The chemical problem at this site on bacterial dTMP kinase is to fit two kinds of surface at once. A short loop presents adjacent arginines, a tyrosine and an aspartate, while the neighbouring helices mix leucines with amide and acidic side chains. An antibody Fv must accommodate these charges and polar groups, which are costly to take out of water. The structures and binding effects described here are all model predictions, and none is an experimental finding.

The target sequence is: MSSKLCPKIILEGTRLTLKTEIAFALNEHPRIVGPRRYQYHSPVISAEWCAFTNYPWGRGLINFEPQEEELAMETYRTWARLFELLKYYSWIIDRFHISTVAYQLQAHGRRYDFRWLEERLMPLGFHVVFCTRKPESFARAREERIKVSGKPSQYDNVDVFVNEQELVRSLVGGSLLPHMELDISDSNVPKAVERIADWLESVGGLYAQY

The starting Fv is: VH: QVQLQESGPGLVAPSQSLSITCTVSGFSLTRYDVNWVRQPPGKGLEWLGMILTSGNTYYNSALKSRLSISKDNSKSQVFLKMNSLHTDDTARYYCAREDNSAMDYWGQGTTLTVSS VL: DIVLTQSPASLSASVGETVTITCRASGNVKNFLAWYQQKQGKSPQLLVYYASSLADGVPSRFSGSGSGTQYSLKINSLQPDDFGSYYCQHSYEAPFTFGGGTKLEIK

Predicted complex (target, then binder):
Amino acid sequence: MSSKLCPKIILEGTRLTLKTEIAFALNEHPRIVGPRRYQYHSPVISAEWCAFTNYPWGRGLINFEPQEEELAMETYRTWARLFELLKYYSWIIDRFHISTVAYQLQAHGRRYDFRWLEERLMPLGFHVVFCTRKPESFARAREERIKVSGKPSQYDNVDVFVNEQELVRSLVGGSLLPHMELDISDSNVPKAVERIADWLESVGGLYAQY
Amino acid sequence: QVQLQESGPGLVAPSQSLSITCTVSGFSLTRYDVNWVRQPPGKGLEWLGMILTSGNTYYNSALKSRLSISKDNSKSQVFLKMNSLHTDDTARYYCAREDNSAMDYWGQGTTLTVSS
Amino acid sequence: DIVLTQSPASLSASVGETVTITCRASGNVKNFLAWYQQKQGKSPQLLVYYASSLADGVPSRFSGSGSGTQYSLKINSLQPDDFGSYYCQHSYEAPFTFGGGTKLEIK
């Protein structure tokens, strides 16, 4: 009997790197979820910004305030336990602990160590895809996002994204999890998904290894 | 090889402003945070502040109203400015690179004397 | 702000002895605690980061330990080159304060 298709993918990166679009495309792609389109064996985890408050655009696992730290850490422990219990389940995570480290240092000057989490995730086959853009590509991405955004001014200074990308690159480089850098400067989501699938196949990340 | 070198005015009168430049080589300011630390003569180390790769800054709570840290990534320079100097600001001033949440490379430091 | 209290403030010891310097934090620093050595007239040098990890090139006779609010630096088999001042620093939440220092004198 062949092993079960059960990739476990964490997408990291700044705004304007199409992580959400890639997450949805992965969740429909036969190399990731098998031949049954729209029959999803796991949810995309993507709502961390609002899980801790009863209003839109609130706080969650990445942007918690200092008084919510215990809630955030218990949530991470609970996710890790759920992943261990459901080890043959596929997961697509739109930002996770690496984004939390970057955000909390920048917003609150506070550091978090997630080595304990990565030690639990690594034997389960979690893989990190770090979505990036060349610096000059951020301006083009901003223009495309502005066409559909209700708040175009939030993208006025693209240097913020370039600098944040370097912080995230450093954090990804220090990760225990297998990782790849995915340049999405051409905004080609279908090609990006094929490259992720190719990489996962090459490193044994598509199937259970237990 | 990683190097940091501070340069400053040496002697400044009270109530004036200080500007110290940290010039770095062997690493990029887009990849590493930089801290500022001072040491009064015969005394211990005092953390002044830091600038993240993103440009965000954090400061010593007691000095926050007088401090400003900025950088120019293209020139590989980090700047410390301090206003309203008084004699208690006499110290050796260091810049240091951060890695693994600690300062792994330090400059030689530059001495500032605040005297009338 | 988190305050770090080092003890002792000064210490005399002989070559070959083992010494321990302590650092107590006023709040939990979650192992974001570093130790620095400063020899007379020199810049500080990193010894230990993240409570117990030795920096590159630091002799194994140095070791860091602790958690929460209590941390220690141990120096086994003191050498003449070990005299100087020692500082702890936390890097958990800004401001990233230093301890008051420990002056180690070799007899």

Numbering is sequential along each chain. Binder residues are labelled heavy or light, and all others belong to the target. Each step is compared with the template, the leading design at that point.

The first step makes light F32W in CDR-L1, where phenylalanine lies against target R111, Y112 and D113. The mutant comes out far behind in the prediction and is dropped. It has no reliable modelled pose, so the idea that the larger indole crowds this loop is only an inference.

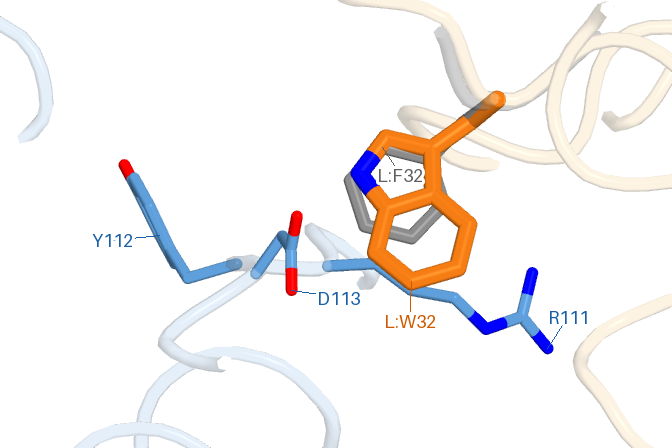
Light F32W beside target R111, Y112 and D113, with the old side chain gray, the new one orange and target residues blue. Dashes in these pictures mark polar contacts in a single prediction; the text follows the consensus of the predictions, so the two can differ.

The second step combines heavy S54K and Y58L in CDR-H2. The serine hydrogen-bonds to Q106 and touches N163, while the tyrosine bonds to the backbone of L105, Q106 and G109 and rests against H108 and G109. The pair is expected to reduce affinity and is set aside. The complex is too uncertain to interpret, and neither mutation can be blamed individually.

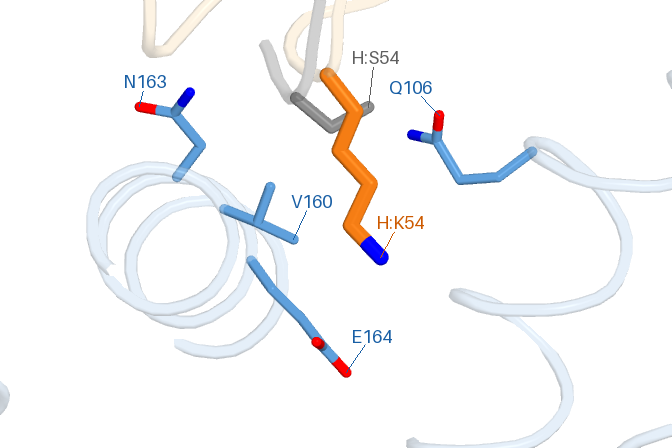
Heavy S54K with target Q106, V160, N163 and E164.

Light K30S next replaces a CDR-L1 lysine that forms a salt bridge with E69. This design falls behind in the prediction, and the lysine stays. No dependable pose emerges, but a short, neutral serine cannot supply the charge pairing, which plausibly accounts for the loss.

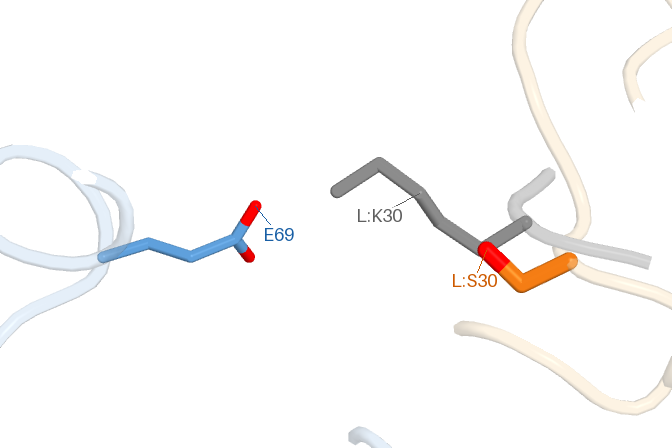
Light K30S with target E69.

In CDR-H3, heavy S101Y changes a serine that touches R111 and hydrogen-bonds to it. The mutation is expected to enhance affinity, and it enters the template. Tyrosine gives up that bond but lies against both R111 and D113 and hydrogen-bonds to the latter. A broad ring with a polar tip probably suits a patch where arginine and aspartate sit close together.

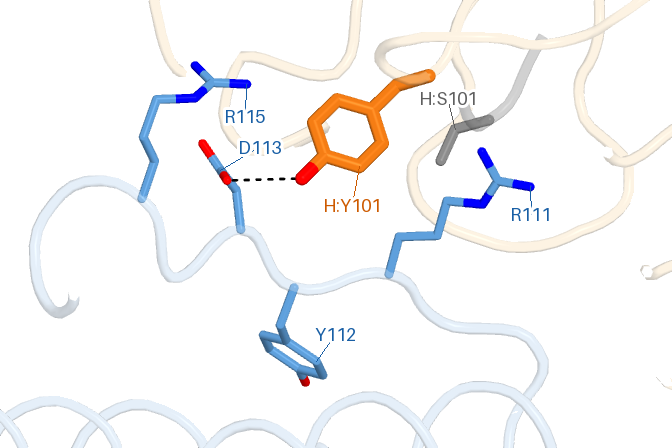
Heavy S101Y with target R111, Y112, D113 and R115.

Light E93S, in CDR-L3, removes a glutamate that rests against R110 and forms a salt bridge with it. The prediction is essentially unchanged, so the template keeps glutamate. Serine still touches R110, suggesting that the charge pair contributes little, as is common for salt bridges exposed to water.

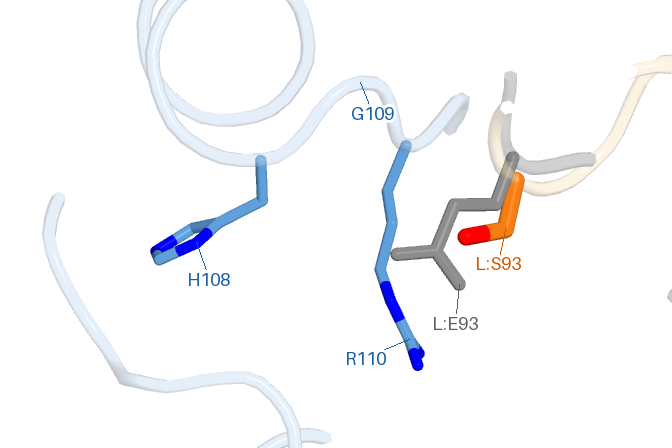
Light E93S with target H108, G109 and R110.

Light E93H replaces the same partner of R110 with histidine. Here the model places the mutant far behind, and it is discarded without a trustworthy pose. Since serine is tolerated, lost charge is an unlikely explanation; the bulk or shape of the ring may be responsible.

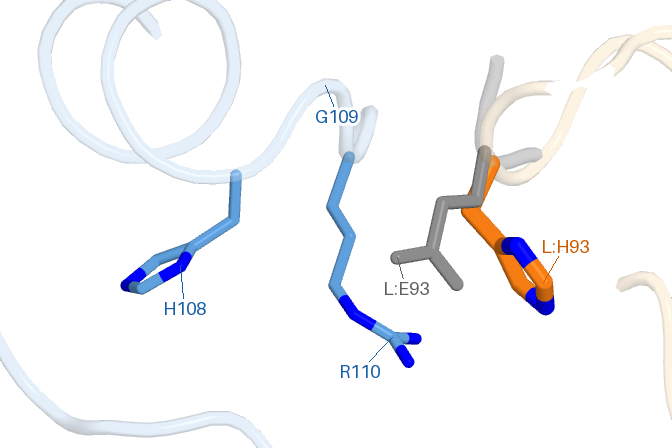
Light E93H with target H108, G109 and R110.

Heavy Y58F removes the hydroxyl from a tyrosine that, in the present template, bonds to the backbone of L105 and Q106 and touches G109. It comes out ahead in the prediction and is carried forward. Phenylalanine sits against Q106, H108 and G109. The hydrogen bonds may not have repaid the cost of desolvating the hydroxyl, and the ring may settle better without them.

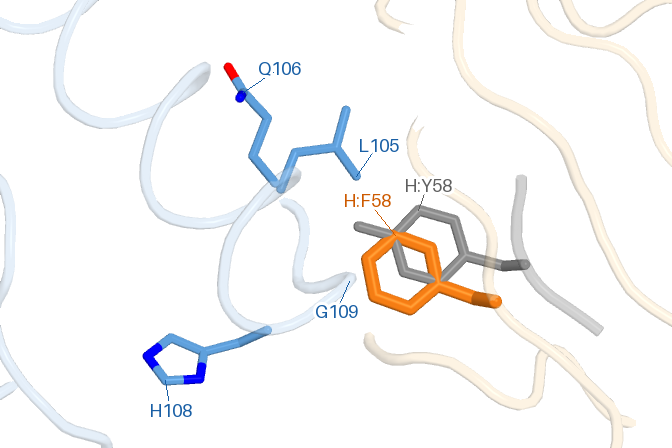
Heavy Y58F with target L105, Q106, H108 and G109.

Light F32W is then tried on this template, where phenylalanine still spans R111, Y112 and D113. A large reduction in affinity is expected, and the mutation is not kept. Tryptophan touches R111 and D113 but misses Y112. Heavy D33 also loses a salt bridge with R111, and heavy Y101 no longer rests against D113, suggesting that the indole unsettles its neighbours.

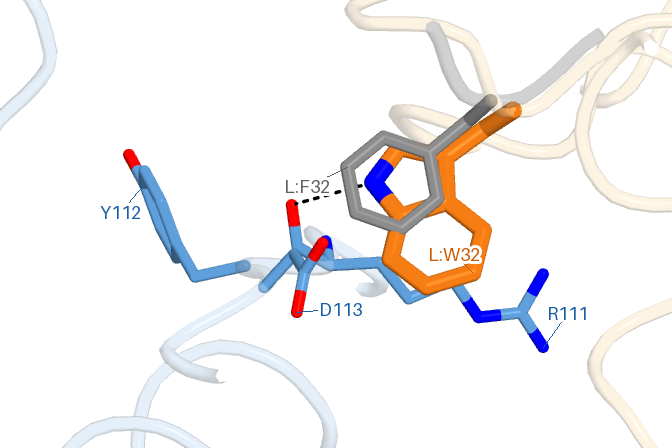
Light F32W with target R111, Y112 and D113.

Heavy F58P substitutes proline for the ring lying along Q106, H108 and G109. The prediction puts it far behind the template, which stands. There is no credible pose to inspect, but proline both removes the aromatic surface and constrains the backbone, and either could be costly.

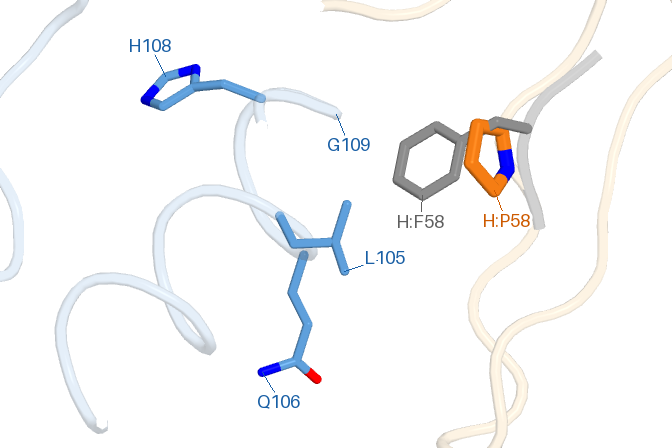
Heavy F58P with target L105, Q106, H108 and G109.

The next step joins heavy F58L to light F32W, altering the phenylalanines that meet Q106, H108 and G109 on one side and R111, Y112 and D113 on the other. Expected affinity falls sharply, and both mutations are dropped. The pose is unresolved. Because light F32W alone does comparable harm on this template, the step says little about leucine.

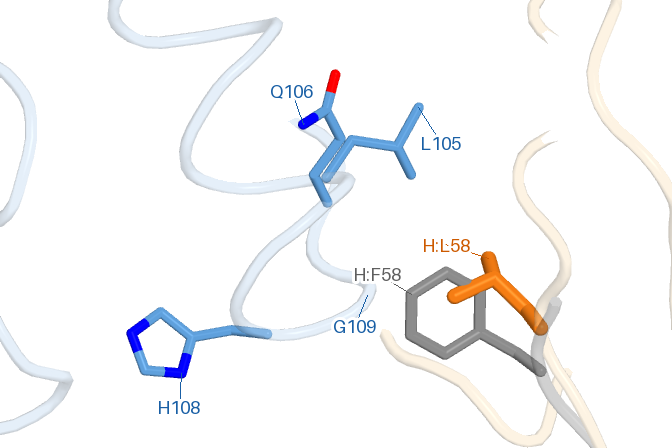
Heavy F58L with target L105, Q106, H108 and G109.

Heavy G55R and N56V change adjacent CDR-H2 residues: a glycine with no persistent target contact and an asparagine that touches Q106. Together they come out far ahead in the prediction and become part of the template. Arginine reaches N163, valine keeps the contact with Q106, and heavy S54 regains its hydrogen bond to Q106, although heavy D33 loses its salt bridge with R111. A closer fit to the helices is a plausible cause, but the credit belongs to the pair.

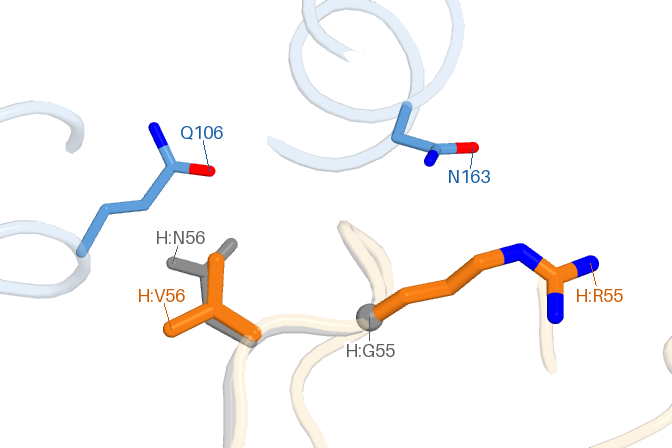
Heavy N56V and G55R with target Q106 and N163.

Heavy N100H, at a CDR-H3 position with no lasting target contact, is now paired with light F32W, at the ring covering R111, Y112 and D113. The combination is expected to reduce affinity greatly and is rejected. Histidine makes no stable contact either. Tryptophan touches only D113, and heavy Y101 and light Y50 cease to rest against that aspartate.

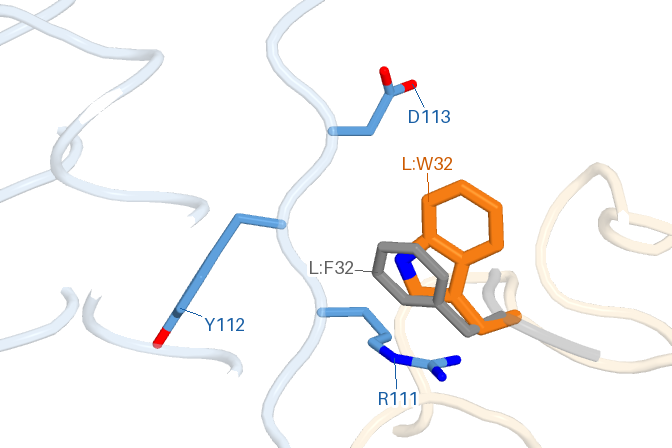
Light F32W with target R111, Y112 and D113.

Light F32W is also made alone on this template, replacing the same contacts with R111, Y112 and D113. It finishes far behind in the prediction and is left out. Tryptophan bonds to the R111 backbone and touches D113, but heavy Y101 and light Y50 again stop resting against D113, and heavy R55 leaves N163. The indole therefore seems sufficient to explain the preceding result, with its new bond a poor exchange for the surrounding fit.

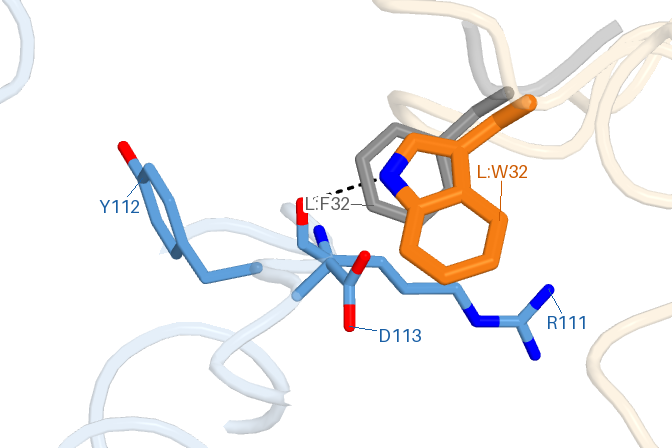
Light F32W with target R111, Y112 and D113.

Heavy V56Q puts a longer, polar side chain in place of the valine touching Q106. The two designs come out about level in the prediction, and valine is retained. Glutamine keeps the contact and adds a bond to the Q106 backbone. Meanwhile heavy L52 parts from Q106, and hydrogen bonds from heavy R31 to S170 and heavy T53 to L167 disappear, so gains and losses may cancel.

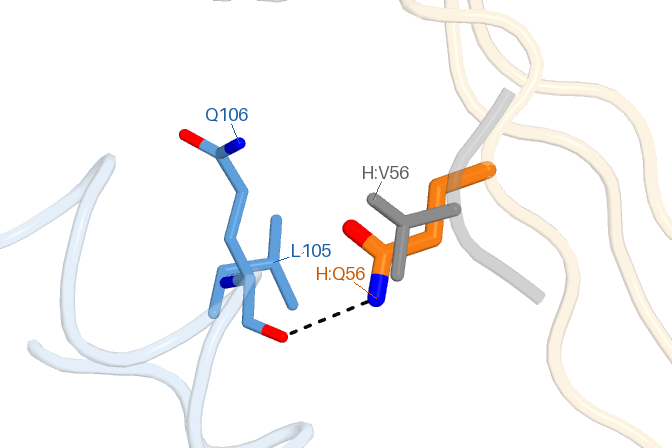
Heavy V56Q with target L105 and Q106.

Light F32Q exchanges the ring against R111, Y112 and D113 for a flexible amide. This is expected to reduce affinity, so phenylalanine remains. Glutamine bonds to the R111 backbone but loses the ring's close contacts. Heavy E98 comes to rest against R111, while light S91 loses its backbone bond to that residue. A polar contact apparently does not replace the aromatic surface.

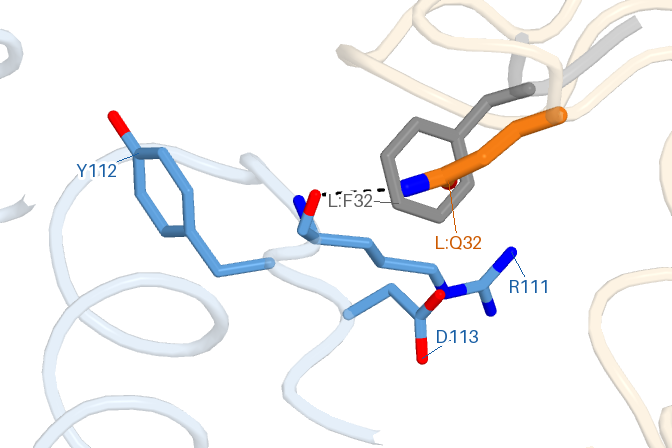
Light F32Q with target R111, Y112 and D113.

Heavy E98D shortens the CDR-H3 glutamate that forms a salt bridge with R111, and it is accompanied by light F32W at the ring spanning R111, Y112 and D113. Little change in affinity is expected, and the template is unaltered. Aspartate preserves the bridge, and tryptophan now touches the whole stretch and bonds to the R111 backbone. Heavy Y101 trades its close contact with R111 for a backbone bond, while light S91 does the reverse and adds a side-chain bond. Since light F32W alone fares so poorly, the shorter acid appears to compensate, perhaps by letting R111 shift to accommodate the indole.

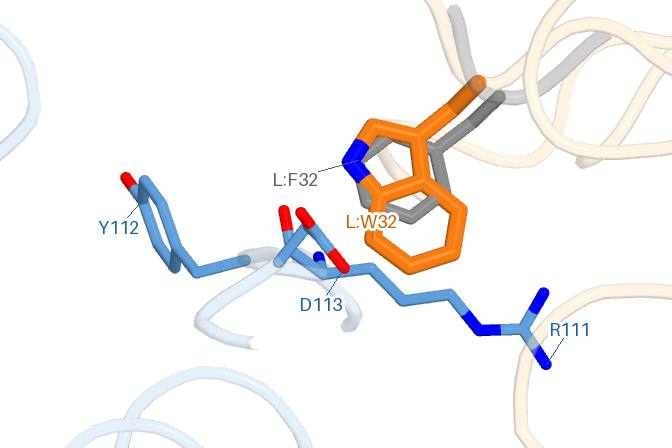
Light F32W with target R111, Y112 and D113.

The best design overall carries heavy G55R, N56V, Y58F and S101Y with the original light chain. It comes out far ahead of the start in the prediction, and its interface is modelled with confidence.

Its sequence is: VH: QVQLQESGPGLVAPSQSLSITCTVSGFSLTRYDVNWVRQPPGKGLEWLGMILTSRVTFYNSALKSRLSISKDNSKSQVFLKMNSLHTDDTARYYCAREDNYAMDYWGQGTTLTVSS VL: DIVLTQSPASLSASVGETVTITCRASGNVKNFLAWYQQKQGKSPQLLVYYASSLADGVPSRFSGSGSGTQYSLKINSLQPDDFGSYYCQHSYEAPFTFGGGTKLEIK

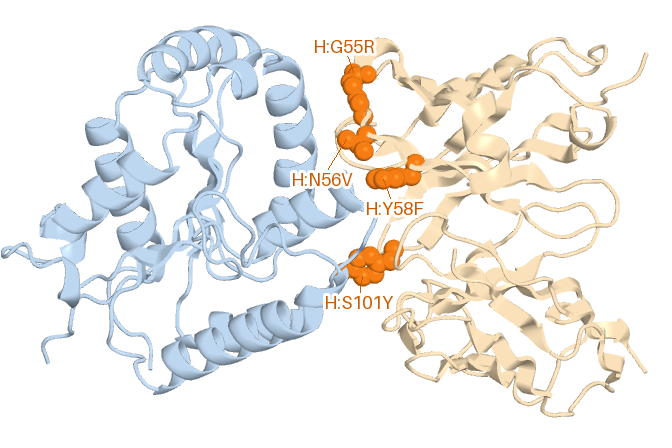
The whole final complex, with the target pale blue, the binder pale orange and side chains that differ from the start as orange spheres.

Against this target, the predictions favor enclosing R111 with an acid at heavy 98 and aromatic rings at heavy 101, light 32 and light 96. Tyrosine suits heavy 101, where it also bonds to D113. Phenylalanine is preferred at light 32, over both glutamine and tryptophan, the latter being tolerated only alongside heavy E98D. The backbones of light 91, 92 and 94 hold the target loop through hydrogen bonds, and light 30 is best left as a lysine facing E69. Light 93 accepts glutamate or serine, but histidine should be avoided.

Along the helices, the predictions favor phenylalanine at heavy 58 over tyrosine and especially proline. They also favor the pairing of heavy R55 and V56 against N163 and Q106, with glutamine a comparable choice at heavy 56 and heavy S54 bonding to Q106. Throughout, an added hydrogen bond is not enough to improve predicted binding when the neighbouring contacts give way.